The target was a WLM domain-containing protein from Candidatus Roizmanbacteria.

Target sequence: MREQDLAVMREIFVKAKKFSPHSDEERRQLVQRYMTQYSIRIRPFMALVHSHSGSVSLSKDEKGNKTGYLIDAYNPIGTEGLTILHWLVIGHELGHIELIERAIKEDAYADWVIIERWCDQFSIVLLGLQHAHVDEHLIGPEAYEDDDDIMML

Starting minibinder sequence: GLSDLELLPVEWALMRAYKKINRRGITDPDDMRAVVESRIADKPEKIRAAARKYFEKALAKLAQ

The two are predicted to dock like this:
Amino acid sequence: MREQDLAVMREIFVKAKKFSPHSDEERRQLVQRYMTQYSIRIRPFMALVHSHSGSVSLSKDEKGNKTGYLIDAYNPIGTEGLTILHWLVIGHELGHIELIERAIKEDAYADWVIIERWCDQFSIVLLGLQHAHVDEHLIGPEAYEDDDDIMML
Amino acid sequence: GLSDLELLPVEWALMRAYKKINRRGITDPDDMRAVVESRIADKPEKIRAAARKYFEKALAKLAQ
Repeated sequence: MREQDLAVMREIFVKAKKFSPHSDEERRQLVQRYMTQYSIRIRPFMALVHSHSGSVSLSKDEKGNKTGYLIDAYNPIGTEGLTILHWLVIGHELGHIELIERAIKEDAYADWVIIERWCDQFSIVLLGLQHAHVDEHLIGPEAYEDDDDIMML
Repeated sequence: GLSDLELLPVEWALMRAYKKINRRGITDPDDMRAVVESRIADKPEKIRAAARKYFEKALAKLAQ
């Protein structure tokens, strides 16, 4: 990863920390502002058949111009309420969007580890999940504990 | 019911089980159950019972 990318990531993180929400209502409002700003749709699923906890893809028009993003935020237990893990997944994918908007990308596996760890920490700070002590339930590299779970580049 | 904090380990265990099931192409329900059991083996009974309940609900929907 380039030094300038790491510096930008740090600035994004510091800004997110300043405005961390303290309630579910503040969290929902913050996510709605992101959805408006970046033209994001969030698609929740009960995900027995999916290999990821979440993903983000670009939306494009017929000429190939970016029009927005689609977040697939998979809820493994299928509850209609927003759970701590569901928030963690959404914020993790919002982290990817922040980096995509700044042309920060992974070129190697080591970059993927850095970015995925950053997206987990970004989600915790952005959405105010510190109270949940989610350190043992991260969804980036730590969710790939063995060879069978590893999602390669 | 379960609090938000109690649901977190349940959801996390199921997320990991579903990733393995899908990556390995496991289609036999008993083999799927074995994967779920391996992810909850070290958890308290309350967490294990909830994980099994949610998994069976998901499996039942898939069979429809």

All structures and binding effects described here were predicted by computation, and none was measured.

The first mutant changed Leu14 to Ala in the binder's first helix, where the leucine had only grazed the target's Pro76 and Ile77. The change was expected to hurt badly, and the starting design remained the reference. No reliable bound arrangement emerged. Such light contact hardly explains the loss, though the leucine may also have supported the binder's own fold.

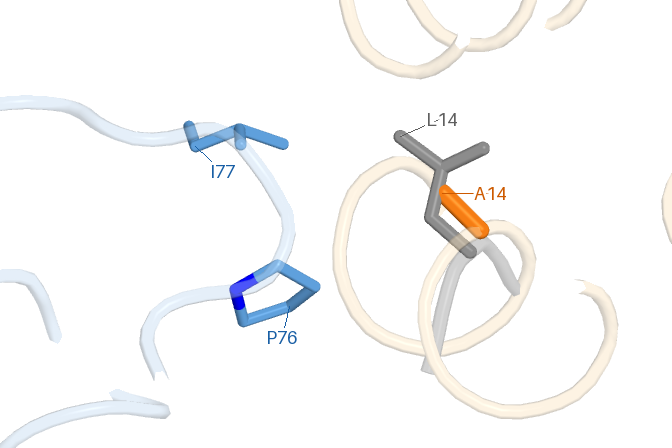
Leu14 to Ala, laid onto the reference pose near the target's Pro76 and Ile77, with the old side chain gray, the new one orange and target residues blue. Here and below, any dashes link polar atoms that lie close in one sampled model; the text goes by what most predictions agree on, which may be fewer bonds.

One turn along the helix, Tyr18 to Phe altered a ring that lay against the target's Ala47, Leu48 and Pro76. This mutant was expected to be a stronger binder and became the reference. The phenylalanine kept only the Leu48 contact. Elsewhere, binder Leu14 settled against Pro76, while binder Trp12 lost its hydrogen bonds to the backbone of target His137 and Leu138. The contacts offer no clear explanation, but this largely nonpolar patch may have suited a ring without a hydroxyl.

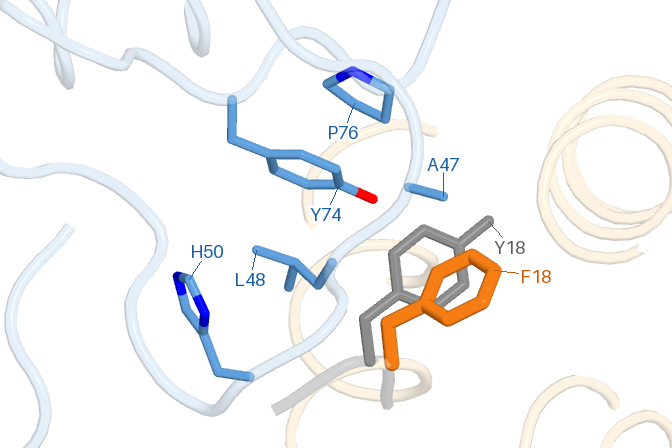
Tyr18 to Phe, with the target's Ala47, Leu48, His50, Tyr74 and Pro76.

Glu11 to Gln removed a charge from the same helix. The glutamate had rested against the target's Pro76, Ile77, Thr83 and Leu85, hydrogen bonding to Thr83 and to the backbone of Leu85. The substitution was expected to hurt and was dropped. Glutamine preserved the Thr83 bond but lost the backbone bond and the Ile77 contact. Leu85 lies near the start of a target helix, where exposed backbone NH groups probably favored a carboxylate over a neutral amide.

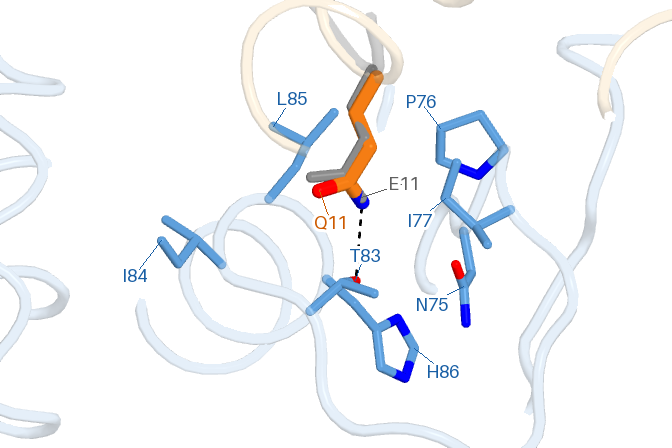
Glu11 to Gln, among target residues including Pro76, Ile77, Thr83 and Leu85.

Glu11 to Tyr put an aromatic ring in place of that same doubly hydrogen-bonded glutamate. A much weaker binder was expected, so the reference stood. The mutant could not be placed on the target with confidence. Tyrosine was probably too bulky, and poorly equipped to accept both bonds.

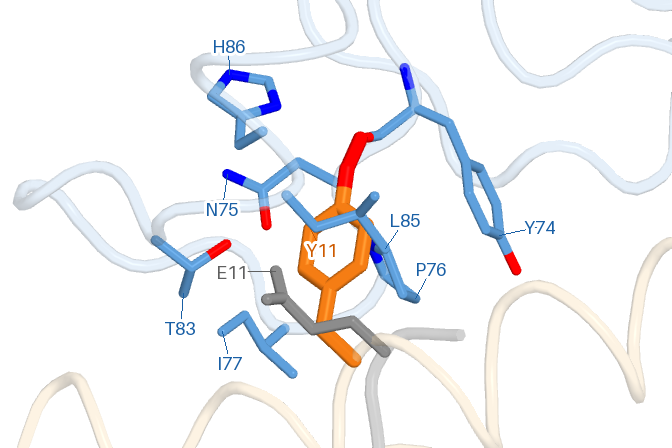
Glu11 to Tyr, near the target's Tyr74, Pro76, Thr83 and Leu85.

Glu11 to Lys reversed the charge facing the target's Thr83 and Leu85. This was expected to hurt severely, and the glutamate stayed. Again there was no dependable model of the complex. Lysine's ammonium group donates hydrogen bonds and cannot accept them, so all three replacements were consistent with a site that needed a compact, negatively charged acceptor.

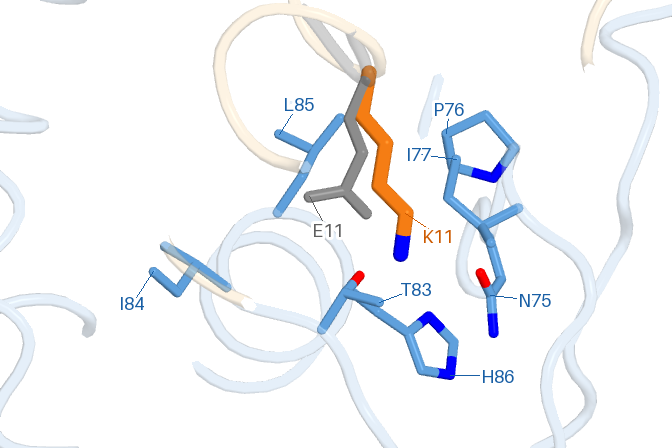
Glu11 to Lys, laid onto the reference pose beside the target's Pro76, Thr83, Ile84 and Leu85.

Near the start of the first helix, Leu5 to Tyr enlarged a side chain that touched the target's Ala132. The mutant was expected to be a weaker binder and was set aside. Tyrosine reached the same alanine and found no additional partner. The unchanged contact leaves the loss unexplained, although a small methyl group offers little to a large ring.

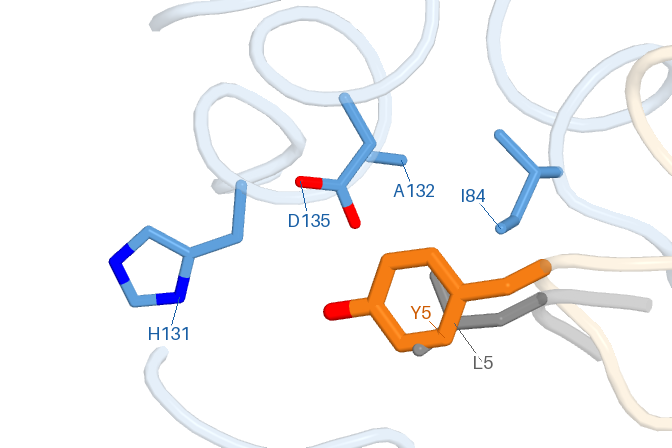
Leu5 to Tyr, with the target's Ile84, His131, Ala132 and Asp135.

The next mutant combined Leu8 to Arg with Phe18 to Trp. The leucine had nestled against the target's Ile84, Leu85 and Val134, and the phenylalanine against Leu48. Together the changes were expected to help, and both entered the reference. Arg8 retained only Ile84 of those partners but added a hydrogen bond to the backbone of Ala132. Trp18 spread across the target's Ala47, Leu48 and Tyr74, and Tyr54 in the binder's third helix gained contact with target Met46. The broader ring or the new bond could have supplied the benefit, and this mutant could not separate them.

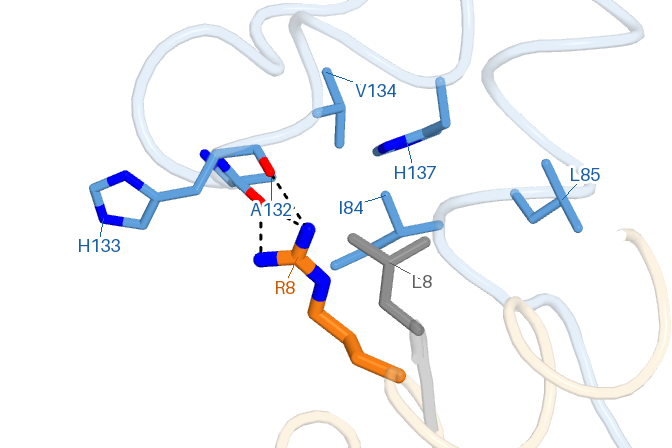
Leu8 to Arg, one of the paired changes, near the target's Ile84, Leu85, Ala132 and Val134.

Another pair joined Leu7 to Met in the first helix with Ala58 to Lys in the third. Leu7 had leaned on the target's Ile77, and Ala58 on Met46 and Ala47. The result was expected to be a far weaker binder, and neither change was kept. No trustworthy complex was obtained. A long, charged lysine could have crowded the space occupied by alanine, but the methionine might also have contributed.

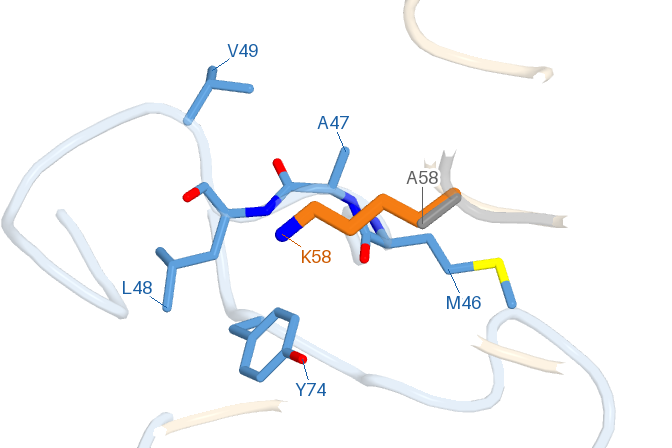
Ala58 to Lys, one of the paired changes, laid onto the reference pose near the target's Met46, Ala47 and Leu48.

Lys53 to Glu reversed a charge in the third helix that had made only glancing contact with the target's Glu80. It was expected to hurt, leaving the reference as it was. The new glutamate had no persistent partner on the target. A loose attraction between opposite charges had plausibly become a repulsion.

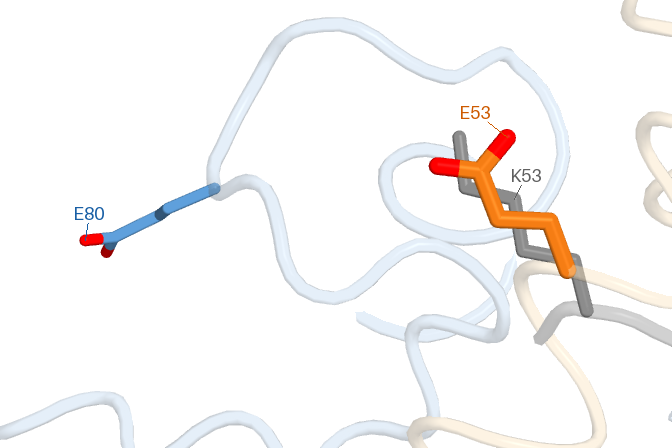
Lys53 to Glu, with the target's Glu80.

Arg8 to Val revisited the residue that touched the target's Ile84 and hydrogen bonded to the backbone of Ala132. The change was expected to help, and this mutant, which still carried Trp18, became the reference. Valine kept the Ile84 contact and gave up the hydrogen bond, while binder Trp12 gained contact with target Val134. The arginine's bond was evidently dispensable. A compact nonpolar side chain may have matched this hydrophobic surface better and left room for the neighboring tryptophan.

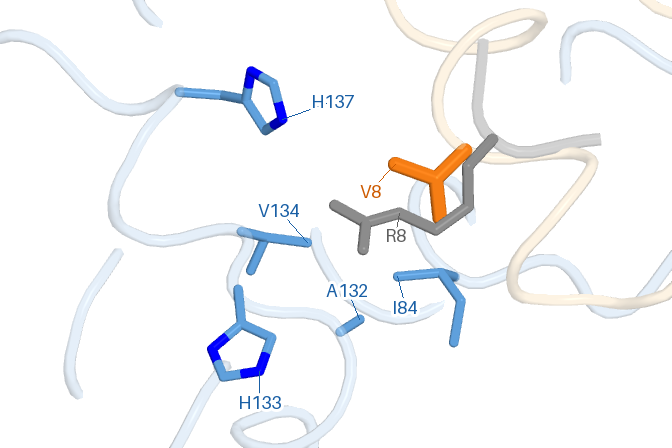
Arg8 to Val, near the target's Ile84, Ala132, Val134 and His137.

Trp12 to Tyr and Lys19 to Leu were then made together in the first helix. The tryptophan had covered the target's Leu85, Leu88, Val134 and His137. The lysine had lain along Leu48 and hydrogen bonded to the backbone of Ser51 and Met152. The pair was expected to hurt greatly and was discarded. Tyr12 held only His137, while Leu19 touched Leu48, Ser51 and His52 without forming the bonds. Binder Tyr54 and Lys61 also lost contact with target Met46. The reduced hydrophobic coverage at position 12 was a plausible cause, though neither change was tested alone.

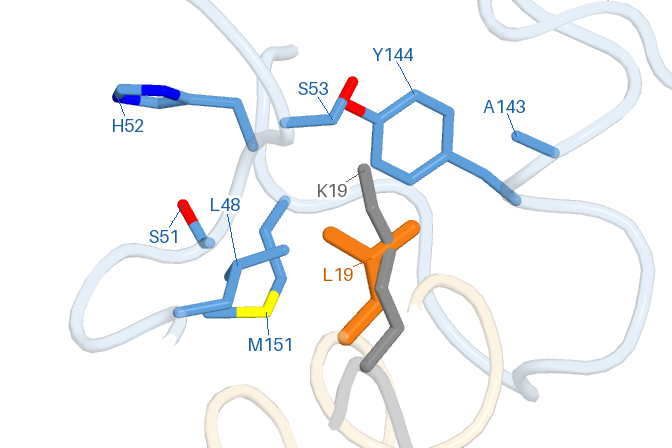
Lys19 to Leu, one of the paired changes, with target residues including Leu48, Ser51, His52 and Met151.

Ala58 to Met lengthened the small residue that sat against the target's Met46 and Ala47. This mutant was expected to be a much weaker binder and was not retained. It gave no convincing bound structure. Because methionine is uncharged and was the only change, size seemed the likely problem, which would also fit the earlier pair containing Lys58. The third helix probably approached the target too closely here to admit a long side chain.

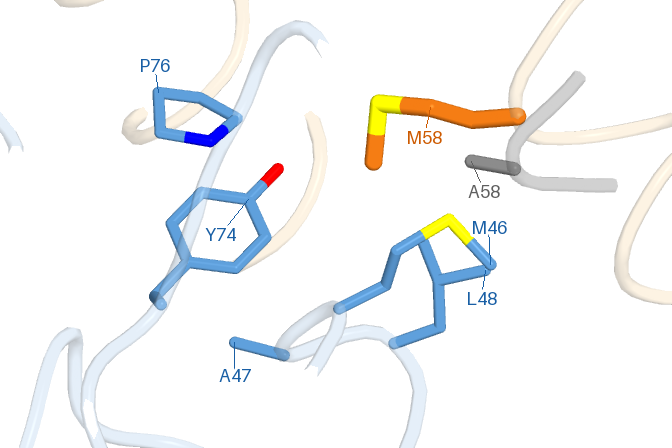
Ala58 to Met, near the target's Met46, Ala47, Leu48, Tyr74 and Pro76.

Back in the first helix, Lys20 to His replaced a residue that lay against the target's Asp148 and formed a salt bridge with it. Weaker binding was expected, and the lysine was kept. Histidine merely brushed the aspartate. Being shorter and mostly neutral at physiological pH, it probably lacked both the reach and the charge to engage this acidic loop.

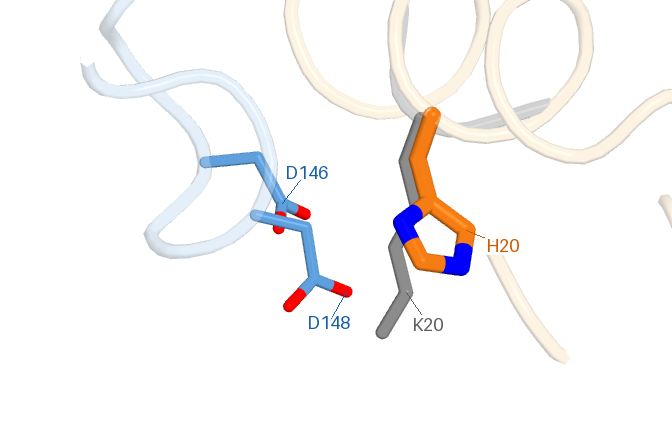
Lys20 to His, with the target's Asp146 and Asp148.

Leu62 to Phe placed a ring near the end of the third helix, where leucine had met the target's Ala47 and Val49. The change was expected to hurt considerably and was abandoned. Phenylalanine touched the same two residues, but binder Tyr54 and Lys57 both lost contact with target Met46. The larger, more rigid side chain may have shifted the helix away from that methionine.

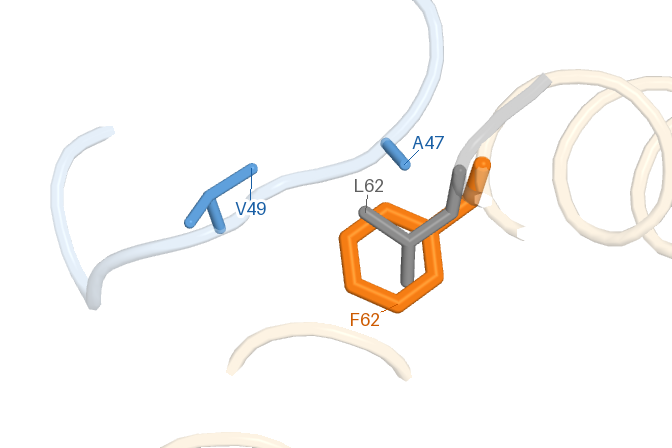
Leu62 to Phe, beside the target's Ala47 and Val49.

Lys19 to Thr shortened the side chain that touched the target's Leu48 and bonded to the backbone of Ser51 and Met152. It was expected to make little difference, so the reference kept its lysine. Threonine instead met the target's Asp149, Ile150 and Met151, and binder Arg23 gained a hydrogen bond to the backbone of Ile150. These new contacts with the target's tail may have offset the lost ones. That tolerance cast more suspicion on Tyr12 in the earlier pair, although leucine need not behave like threonine.

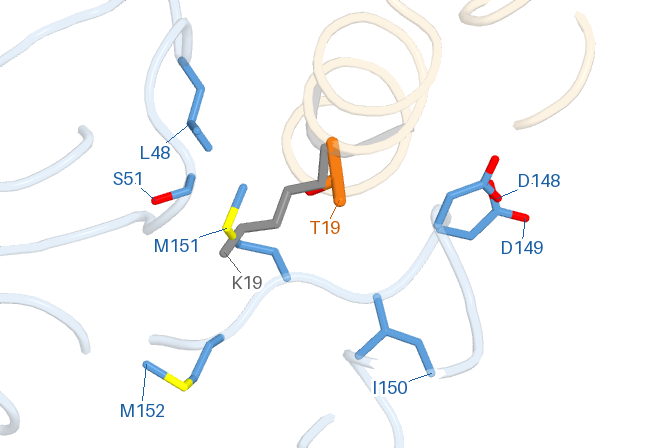
Lys19 to Thr, near the target's Leu48, Ser51, Asp149, Ile150, Met151 and Met152.

Trp18 to Met exchanged the ring resting on the target's Ala47 and Leu48 for a flexible chain. The mutant was expected to be a far weaker binder, and tryptophan remained. Methionine reached Leu48 and Tyr74 but missed Ala47. Binder Trp12, Lys19 and Tyr54 also lost their respective contacts with target Val134, Leu48 and Met46, although Met15 and Asn22 gained others. Taken with the tyrosine and phenylalanine versions, this suggested that the site favored a broad, largely nonpolar aromatic face.

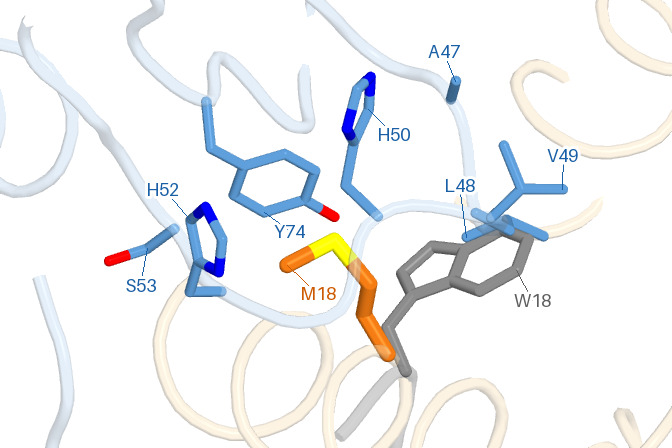
Trp18 to Met, with target residues including Ala47, Leu48, Val49 and Tyr74.

Leu14 to Tyr enlarged a residue that by now rested on the target's Pro76. This change was expected to hurt heavily and was not adopted. The model found no credible placement for the binder. Since both a smaller and a larger residue had fared poorly here, leucine probably filled a closely fitted space between the proline and the rest of the binder.

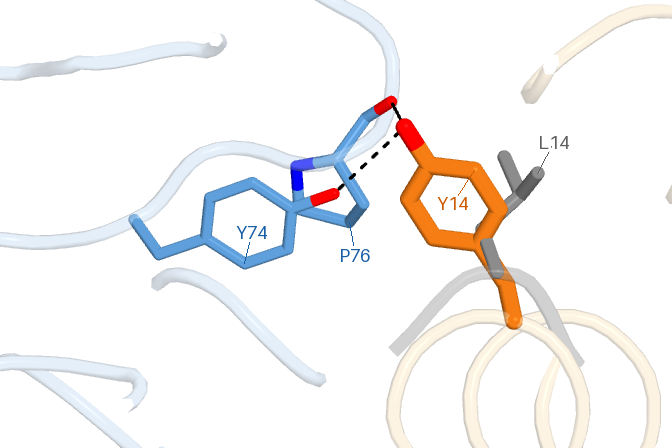
Leu14 to Tyr, near the target's Tyr74 and Pro76.

In the second helix, Arg39 to Asp reversed the charge of a residue that formed a salt bridge with the target's Asp149. A weaker binder was expected, and the reference was unchanged. The aspartate made no lasting target contact. Binder Arg24 also lost its salt bridge to target Asp148, and Trp12 and Lys61 lost contact with target Val134 and Met46, respectively. Added negative charge probably repelled the target's run of aspartates.

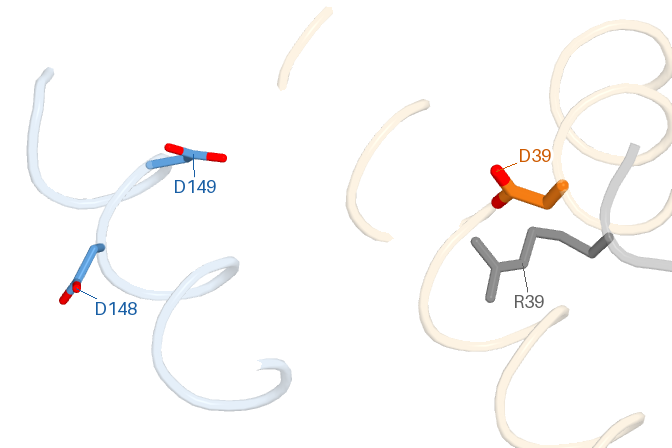
Arg39 to Asp, with the target's Asp148 and Asp149.

The best design overall was the reference established by Arg8 to Val. It differed from the start by Leu8 to Val and Tyr18 to Trp, and it was expected to be a much stronger binder, with a confidently modelled interface.

Final minibinder sequence: GLSDLELVPVEWALMRAWKKINRRGITDPDDMRAVVESRIADKPEKIRAAARKYFEKALAKLAQ

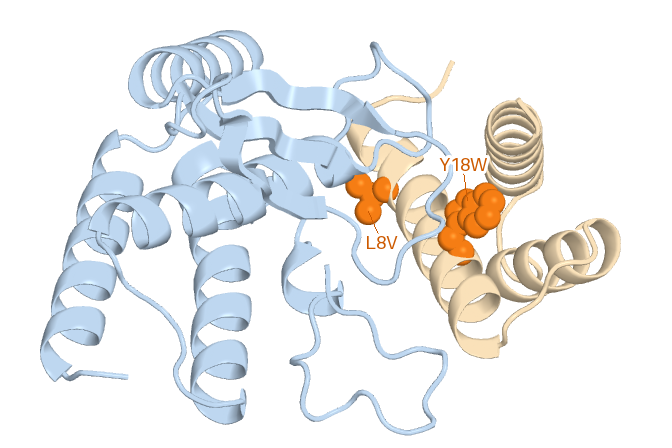
The final complex, with the target pale blue, the binder pale orange and the side chains that differ from the start shown as orange spheres.

For this target, the predictions favored a first helix bearing closely fitted hydrophobic residues around one acidic anchor. That anchor, binder Glu11, bonded to the target's Thr83 and the backbone of Leu85, and neutral, aromatic and positive replacements were all disfavored. Position 18 favored an aromatic ring over the target's Ala47 and Leu48, with tryptophan in the best design. Position 14 favored leucine beside Pro76, and position 8 favored valine over arginine against Ile84. Trp12 covered the target's Leu85, Leu88, Val134 and His137 and appeared worth preserving, although it was changed only in a pair.

Along the third helix, the predictions favored a small residue at position 58 and leucine at 62, close to the target's Met46, Ala47 and Val49. They also favored positive charge at binder positions 20 and 39, facing the target's Asp148 and Asp149, and at position 53 near Glu80. Position 19 accepted either lysine or threonine. The changes to avoid were added bulk at binder positions 5, 14, 58 and 62, trimming Leu14 to alanine, removing the ring at 18, and placing negative charge opposite the target's acidic residues.